The target is the heat shock protein Hsp15 from Parvularculaceae.

Target sequence: MTHLPLAARVAPAPPPATQRIDKWLWCARIFRTRTLATKIVAEGSMRLTRGGDTMRVDKPSCLVRPGDRIAFLVGGRLRVLEVRACGLRRGPAREAALLYVDRSPQPASPLNSGKEAPCSRS

Starting binder, a nanobody numbered sequentially along its chain: EVQLQASGGGLVQAGGSLRLSCAASGSDFDMFIMAWYRQSPGKERELVAKSVGKKIYAADSVKGRFTISNDAAKNTVDLQMNSLKPEDTAVYYCNALQLLDVDGQYRVEPVWGQGTQVTVSS

This is the structural model for those sequences.
Amino acid sequence: MTHLPLAARVAPAPPPATQRIDKWLWCARIFRTRTLATKIVAEGSMRLTRGGDTMRVDKPSCLVRPGDRIAFLVGGRLRVLEVRACGLRRGPAREAALLYVDRSPQPASPLNSGKEAPCSRS
Amino acid sequence: EVQLQASGGGLVQAGGSLRLSCAASGSDFDMFIMAWYRQSPGKERELVAKSVGKKIYAADSVKGRFTISNDAAKNTVDLQMNSLKPEDTAVYYCNALQLLDVDGQYRVEPVWGQGTQVTVSS
């Protein structure tokens, strides 16, 4: 018992329990770069739902965790992602897809919503 | 039920300024997307400006002259209109896209205000 094998000293770290939303979005391959993810979060167009409470997200350092739902618009379409895990790294697409479940609703009226008459369709 | 009330329209000389204001009734109103549209006689309703978080879009015809802003504490969205031209004459409508979360199912529901007339004389 005077020596531990080197392999025992390099045990894999557990995944983080929480993660900055900008890093998570980048690890999940939602945005191509971390800088873009940071910029989009800072624009204040995202919402986070946790425990039935929805809040506005405009800080890229906002922490996400499994069970959170993130809502935002891309090209006028609502995307909703449920966090399943925090990312250890930005891995290949198959690994990134395991970080979330896509719960986005079917799109209805993306970029042209303002051309509808006021009393026509909600 | 959420309702939008637009105000601030009127008659103004070319080169003048107006500030339109749109107030939401309802304490839980979330201003997910806020926009101003306008409609001139014989023309289709067109987007003038919109705000998604801190990101602002303005139509090319008003870029540099009109500024959209919102105040989440007051539940208002304003359109500051400077350097007005006769071709800006129209009925102006405010619009909000409300994010609704019903048992974890997100929907985007449009809400329209009544129009306010803006007339720009030469």
């Amino acid at each position: 018992m005077t020596h531990l094998p080197l392999a025992a000293r390099v045990a894999p770290a557990p995944p983080p329990a929480t993660q900055r939303i900008d890093k998570w979005l980048w690890c999940a391959r939602i945005f191509r770069t971390r800088t873009l993810a940071t910029k989009i979060v800072a624009e204040g167009s995202m919402r986070l739902t946790r425990g039935g409470d929805t809040m506005r997200v405009d800080k890229p350092s906002c922490l996400v965790r499994p069970g959170d739902r993130i809502a935002f618009l891309v090209g006028g379409r609502l995307r909703v992602l449920e966090v399943r895990a925090c990312g250890l790294r930005r891995g290949p697409a198959r690994e990134a897809a395991l970080l979330y479940v896509d719960r986005s609703p079917q799109p209805a009226s993306p970029l042209n919503s303002g051309k509808e008459a006021p009393c026509s369709r909600s | 039920e959420v309702q939008l009330q637009a105000s601030g329209g009127g008659l103004v000389q070319a080169g003048g300024s107006l500030r339109l204001s749109c107030a939401a009734s309802g304490s839980d109103f979330d201003m997910f997307i806020m926009a101003w549209y306008r409609q001139s006689p014989g023309k289709e309703r067109e987007l003038v400006a919109k705000s998604v978080g801190k990101k602002i879009y303005a139509a090319d015809s008003v870029k540099g002259r009109f500024t959209i802003s919102n105040d989440a504490a007051k539940n208002t969205v304003d359109l500051q209109m400077n350097s007005l031209k006769p071709e800006d004459t129209a009925v102006y409508y405010c619009n909000a896209l409300q994010l609704l979360d019903v048992d974890g199912q997100y929907r985007v529901e449009p809400v329209w205000g009544q129009g306010t007339q803006v007339t720009v004389s030469s």

All structures and outcomes here are model predictions, and none has been checked by experiment.

In the first step, is F32L+V52R+K55R an improvement over the starting binder?

Prediction: No, it is a large step backward. Originally, F32 in CDR1 rests against target R47, L73 and L78. In CDR2, V52 grazes target E43, S45 and L73, while K55 leans on E43. The variant cannot be placed reliably, so no single edit can be blamed. The starting binder remains the incumbent, the best design so far.

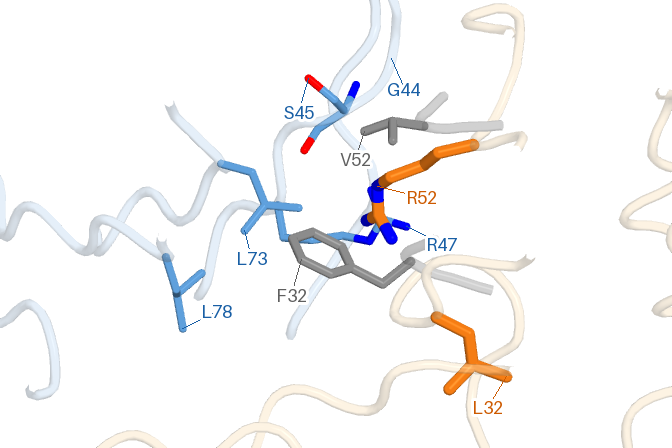
V52R and F32L overlaid on the earlier pose near target S45, R47 and L73, with old side chains gray, new ones orange and target residues blue. Throughout, dashed lines are the polar contacts of just the one model drawn; the discussion ignores those that don't recur across predictions.

Would F32L+I33Q+V102T strengthen the binder's grip?

Prediction: Yes, it strengthens binding. L32 keeps target R47 and L73 but gives up L78. Its neighbor Q33 only brushes L73, where isoleucine packed, and position 102 in CDR3 has no lasting contact either way. Binder Y106 gains a hydrogen bond to target T54. Credit cannot be divided, but leucine at 32 is evidently tolerated, which casts suspicion on the earlier arginines. All three edits carry forward.

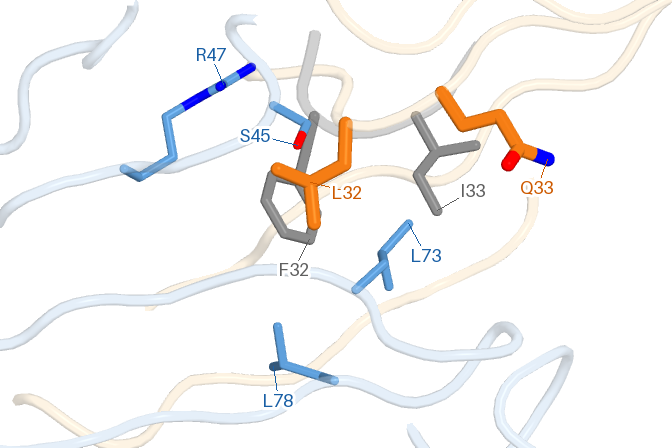
F32L and I33Q beside target S45, R47, L73 and L78.

Does the M31I variant bind more tightly than the incumbent?

Prediction: Yes, it binds more tightly, and the edit is kept. This CDR1 residue hydrogen-bonds to target R47 through its backbone both before and after, so the contacts do not explain the gain. A stiffer, branched side chain may steady the loop.

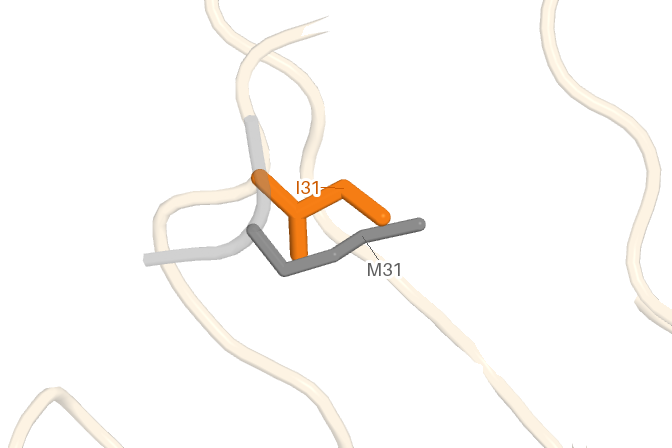
M31I, with no target residue close enough to draw.

Would V52L be worth keeping?

Prediction: Yes, binding improves with it. Valine in CDR2 only skims target E43 and S45, whereas leucine packs against S45 and L73 as the binder shifts. One extra carbon probably lets a nonpolar side chain reach the nonpolar L73. L52 joins the incumbent.

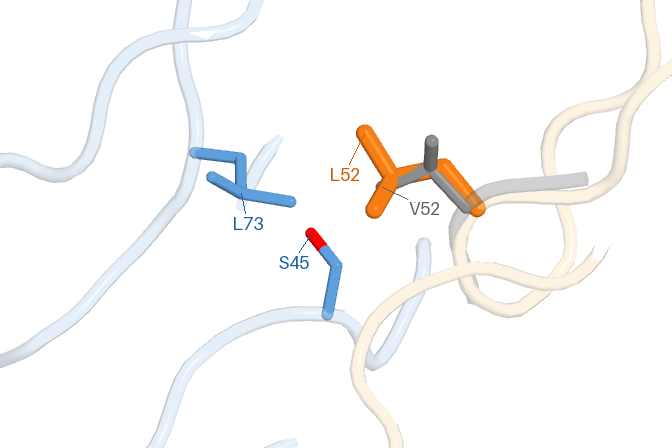
V52L beside target S45 and L73.

What does I31L+L32R+G104S do to affinity?

Prediction: It lowers it sharply, and the incumbent stays. No dependable pose emerges. The edits alter I31 and CDR3's G104, whose backbones bond to target R47 and R69 respectively, and L32, which sits on R47 and L73. A positive charge beside R47 is a plausible culprit, though this step does not isolate it.

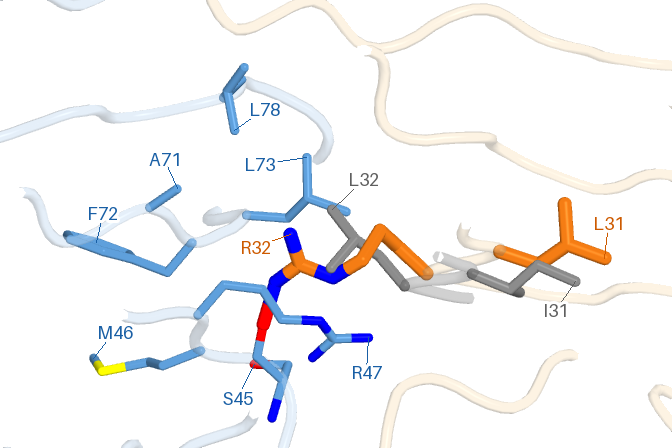
L32R and I31L near target S45, R47, L73 and L78.

Does G53K cost anything in binding?

Prediction: Yes, a great deal, so glycine stays. G53 in CDR2 lightly touches target E43, G44 and S45. Lysine makes a backbone hydrogen bond with E43 and a salt bridge with target D58, and binder K55 forms a salt bridge with E43. But the binder moves: its L52 trades target L73 for E43, and its K54 stops packing on E43. The new charge pairs apparently cannot repay the disturbed fit.

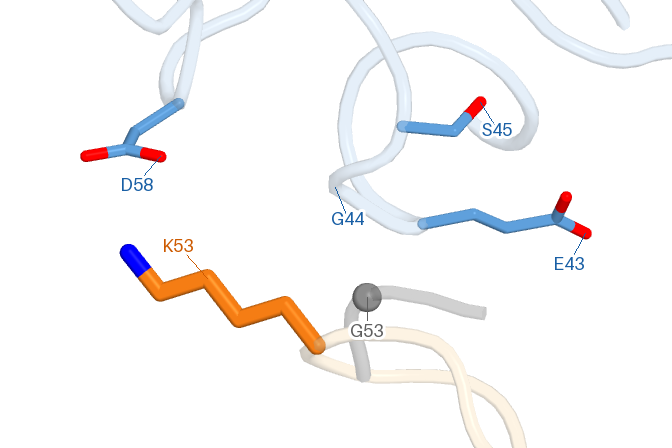
G53K near target E43, G44, S45 and D58.

Is K50P an improvement over the incumbent?

Prediction: No, it is much worse and is dropped. Neither residue at this CDR2 position holds a steady target contact, yet the pose shifts and binder K54 and K55 lose their hold on target E43. Proline restricts the backbone and lacks an amide hydrogen, so it may distort the support for that loop.

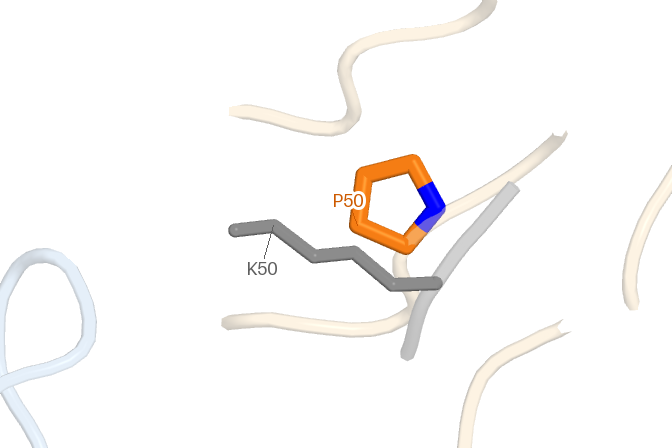
K50P, with the old binder laid onto the new pose and no target residue near enough to draw.

Would G53Q+L97F+G104M tighten the grip?

Prediction: No, it weakens the grip severely, and the incumbent stands. All three edits add bulk: at G53 beside target E43 to S45, at CDR3's L97 on the edge of target L73, and at G104, whose backbone bonds to target R69. Crowding is possible, but with no trustworthy pose the cause stays open.

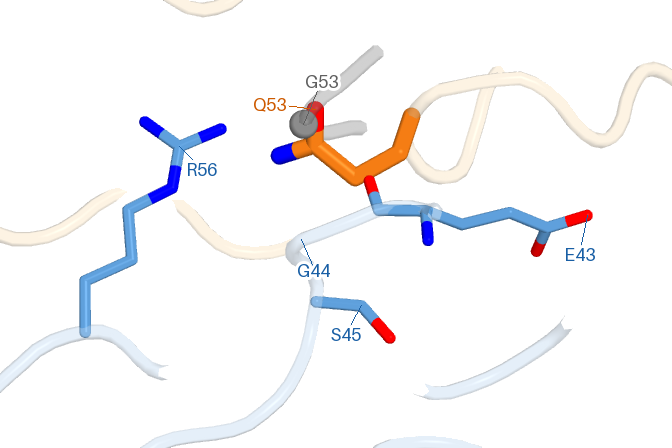
G53Q near target E43, G44, S45 and R56.

Does the L32G variant bind more tightly?

Prediction: No, binding is far weaker, so leucine stays. Glycine loses target L73 and hardly reaches R47, and in the shifted pose binder D30 no longer packs on R47. Removing the side chain probably leaves a gap and loosens CDR1.

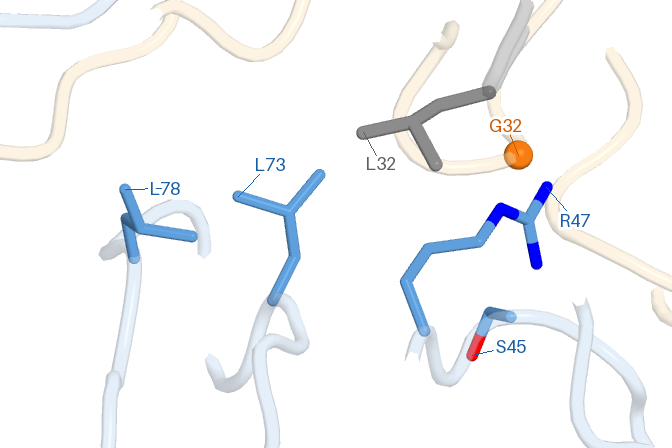
L32G beside target S45, R47, L73 and L78.

Would Y106S be worth adopting?

Prediction: Not especially; binding barely changes, and tyrosine stays. Y106 in CDR3 hydrogen-bonds to target T49 and lies against A71 and V80. Serine keeps V80 and bonds to target R69 instead. As the pose adjusts, binder D101 gains a salt bridge with R69 and G104 loses its bond there. The gains seem to offset the losses.

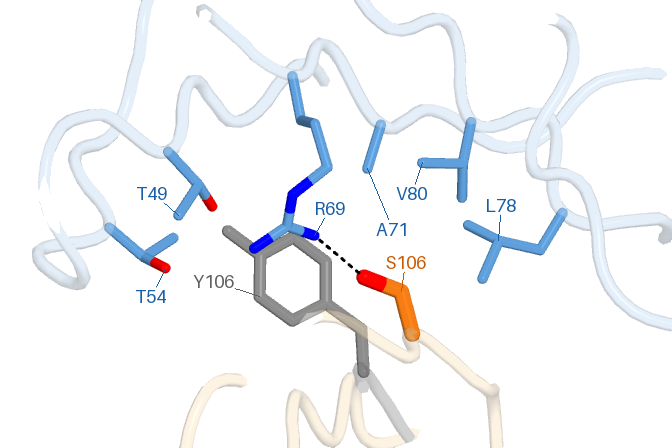
Y106S near target T49, R69, A71 and V80.

What does L32Y do to affinity?

Prediction: It lowers it greatly, and the edit is discarded. Tyrosine retains target R47 and L73, adds packing on S45 and F72, and hydrogen-bonds to the backbone of S45 and L73. The binder shifts, and its V108 meets target L111. These richer contacts do not explain the loss. Since phenylalanine was tolerated in the starting binder, accommodating the hydroxyl may be the difficulty.

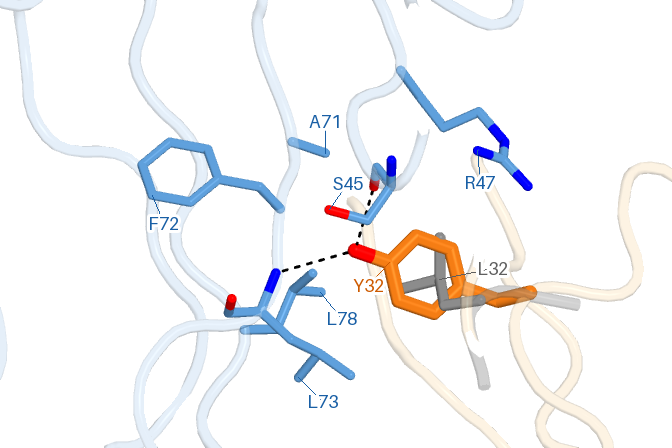
L32Y among target S45, R47, F72 and L73.

Does L52Y cost any binding?

Prediction: Yes, binding is lost, so L52 remains. Tyrosine packs on target S45 and L73 as leucine does, and adds hydrogen bonds to their backbone. With valine also trailing leucine, this site seems to prefer a medium nonpolar side chain. A buried polar group must give up bonds to water, so new hydrogen bonds need not pay.

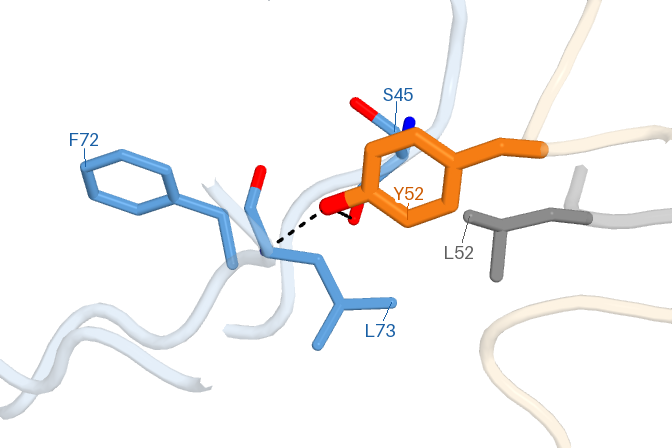
L52Y beside target S45, F72 and L73.

Is L97I an improvement over the incumbent?

Prediction: No, it is on par and is not adopted. In a shifted pose, isoleucine packs against target L73, which leucine only grazed from CDR3. Swapping these similar nonpolar shapes seems to matter little.

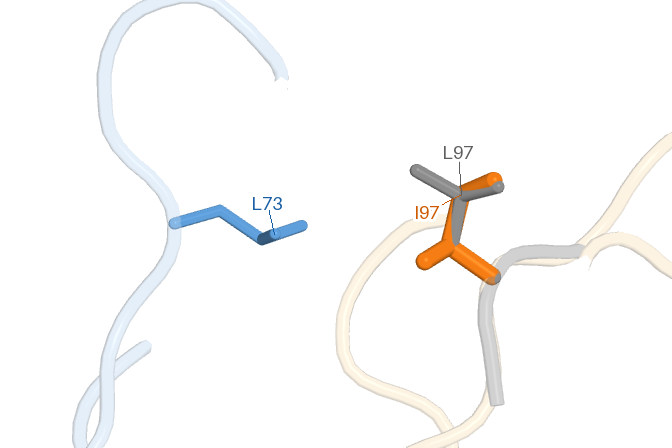
L97I beside target L73, with the old binder laid onto the new pose.

Would Y57V strengthen the grip?

Prediction: No, binding stays roughly where it was, and Y57 is retained. The pose moves, but neither side chain at this CDR2 position steadily engages the target, which probably explains the indifference.

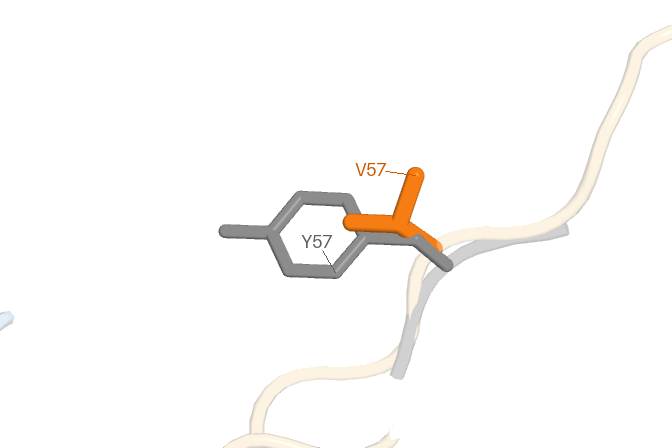
Y57V, with the old binder laid onto the new pose and no target residue within drawing range.

Does the R107L variant bind more tightly?

Prediction: No, binding is much weaker, so arginine stays. R107 in CDR3 only brushes target L78 and P105. Leucine has no lasting contact, and the binder takes a different pose. Such light contacts hardly account for the drop; arginine may help maintain the loop's shape.

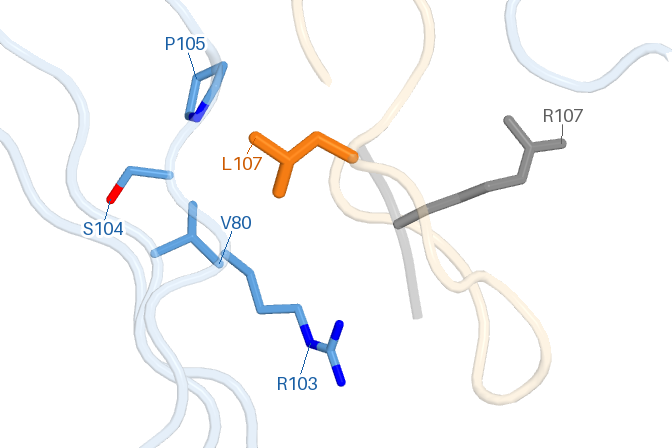
R107L near target V80, R103, S104 and P105, with the old binder laid onto the new pose.

Would D101I be worth keeping?

Prediction: Yes, binding improves with it. Aspartate at this CDR3 position has no steady partner on the target, while isoleucine packs against target T54 after a shift in pose. A nonpolar side chain likely suits threonine's methyl group better than an unpaired charge does. I101 enters the incumbent.

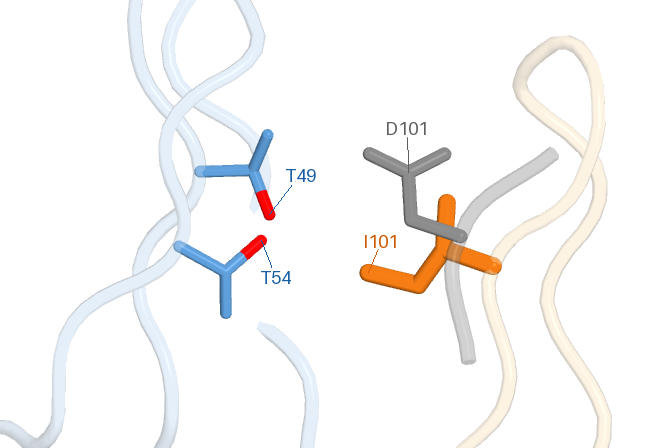
D101I near target T49 and T54.

What does L99I+I101L+V108I do to affinity?

Prediction: It lowers it, and the incumbent holds. Each CDR3 edit thins a contact: position 99 keeps target R47 but loses L78, 101 now only skims target T49 and T54, and 108 keeps target L78 but loses L111. Binder Y106 trades packing on target R69 for T49, D30 gains a salt bridge with target R56, and L32 reaches target S45. Side-chain shape seems to matter even among similar residues, though no edit is isolated.

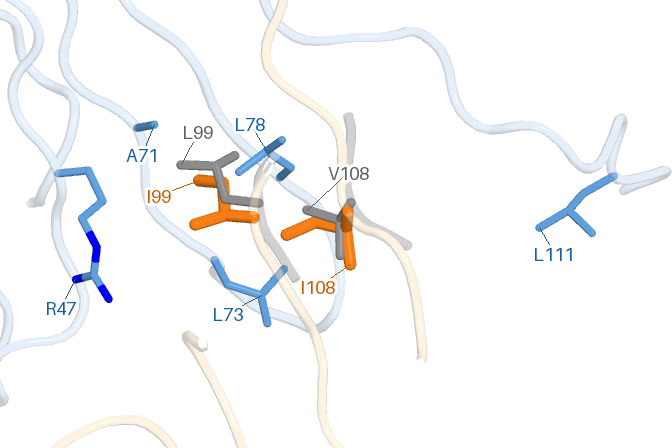
V108I and L99I near target R47, L73, L78 and L111.

The best design overall carries M31I+F32L+I33Q+V52L+D101I+V102T. It has a confidently modelled interface and is predicted to bind far better than the start.

Final binder: EVQLQASGGGLVQAGGSLRLSCAASGSDFDILQMAWYRQSPGKERELVAKSLGKKIYAADSVKGRFTISNDAAKNTVDLQMNSLKPEDTAVYYCNALQLLITDGQYRVEPVWGQGTQVTVSS

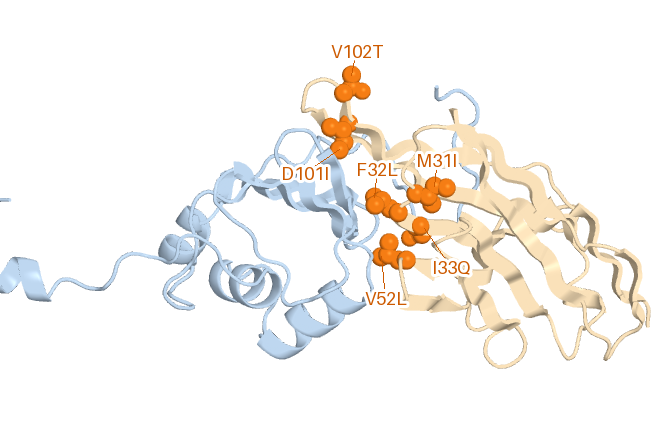
The final complex, with the target pale blue, the binder pale orange and side chains that differ from the start as orange spheres.

For this target, the predictions favor well-fitted nonpolar side chains on its strands. Leucines at binder positions 32 and 52 cover target L73 and neighboring R47 and S45. In CDR3, L99 and V108 cover target L78, and I101 meets target T54. Position 106 accepts tyrosine or serine.

Polar contacts frame this packing. Binder D30 pairs with target R47, and the backbones of binder I31, K54 and G104 bond to target R47, E43 and R69, respectively. Isoleucine is favored over methionine at 31, and binder G53, K50 and R107 are best left alone despite their sparse contacts.

The predictions disfavor glycine or tyrosine at 32, tyrosine at 52, lysine at 53, proline at 50 and leucine at 107. They also caution against trading a snug nonpolar fit for extra hydrogen bonds or salt bridges.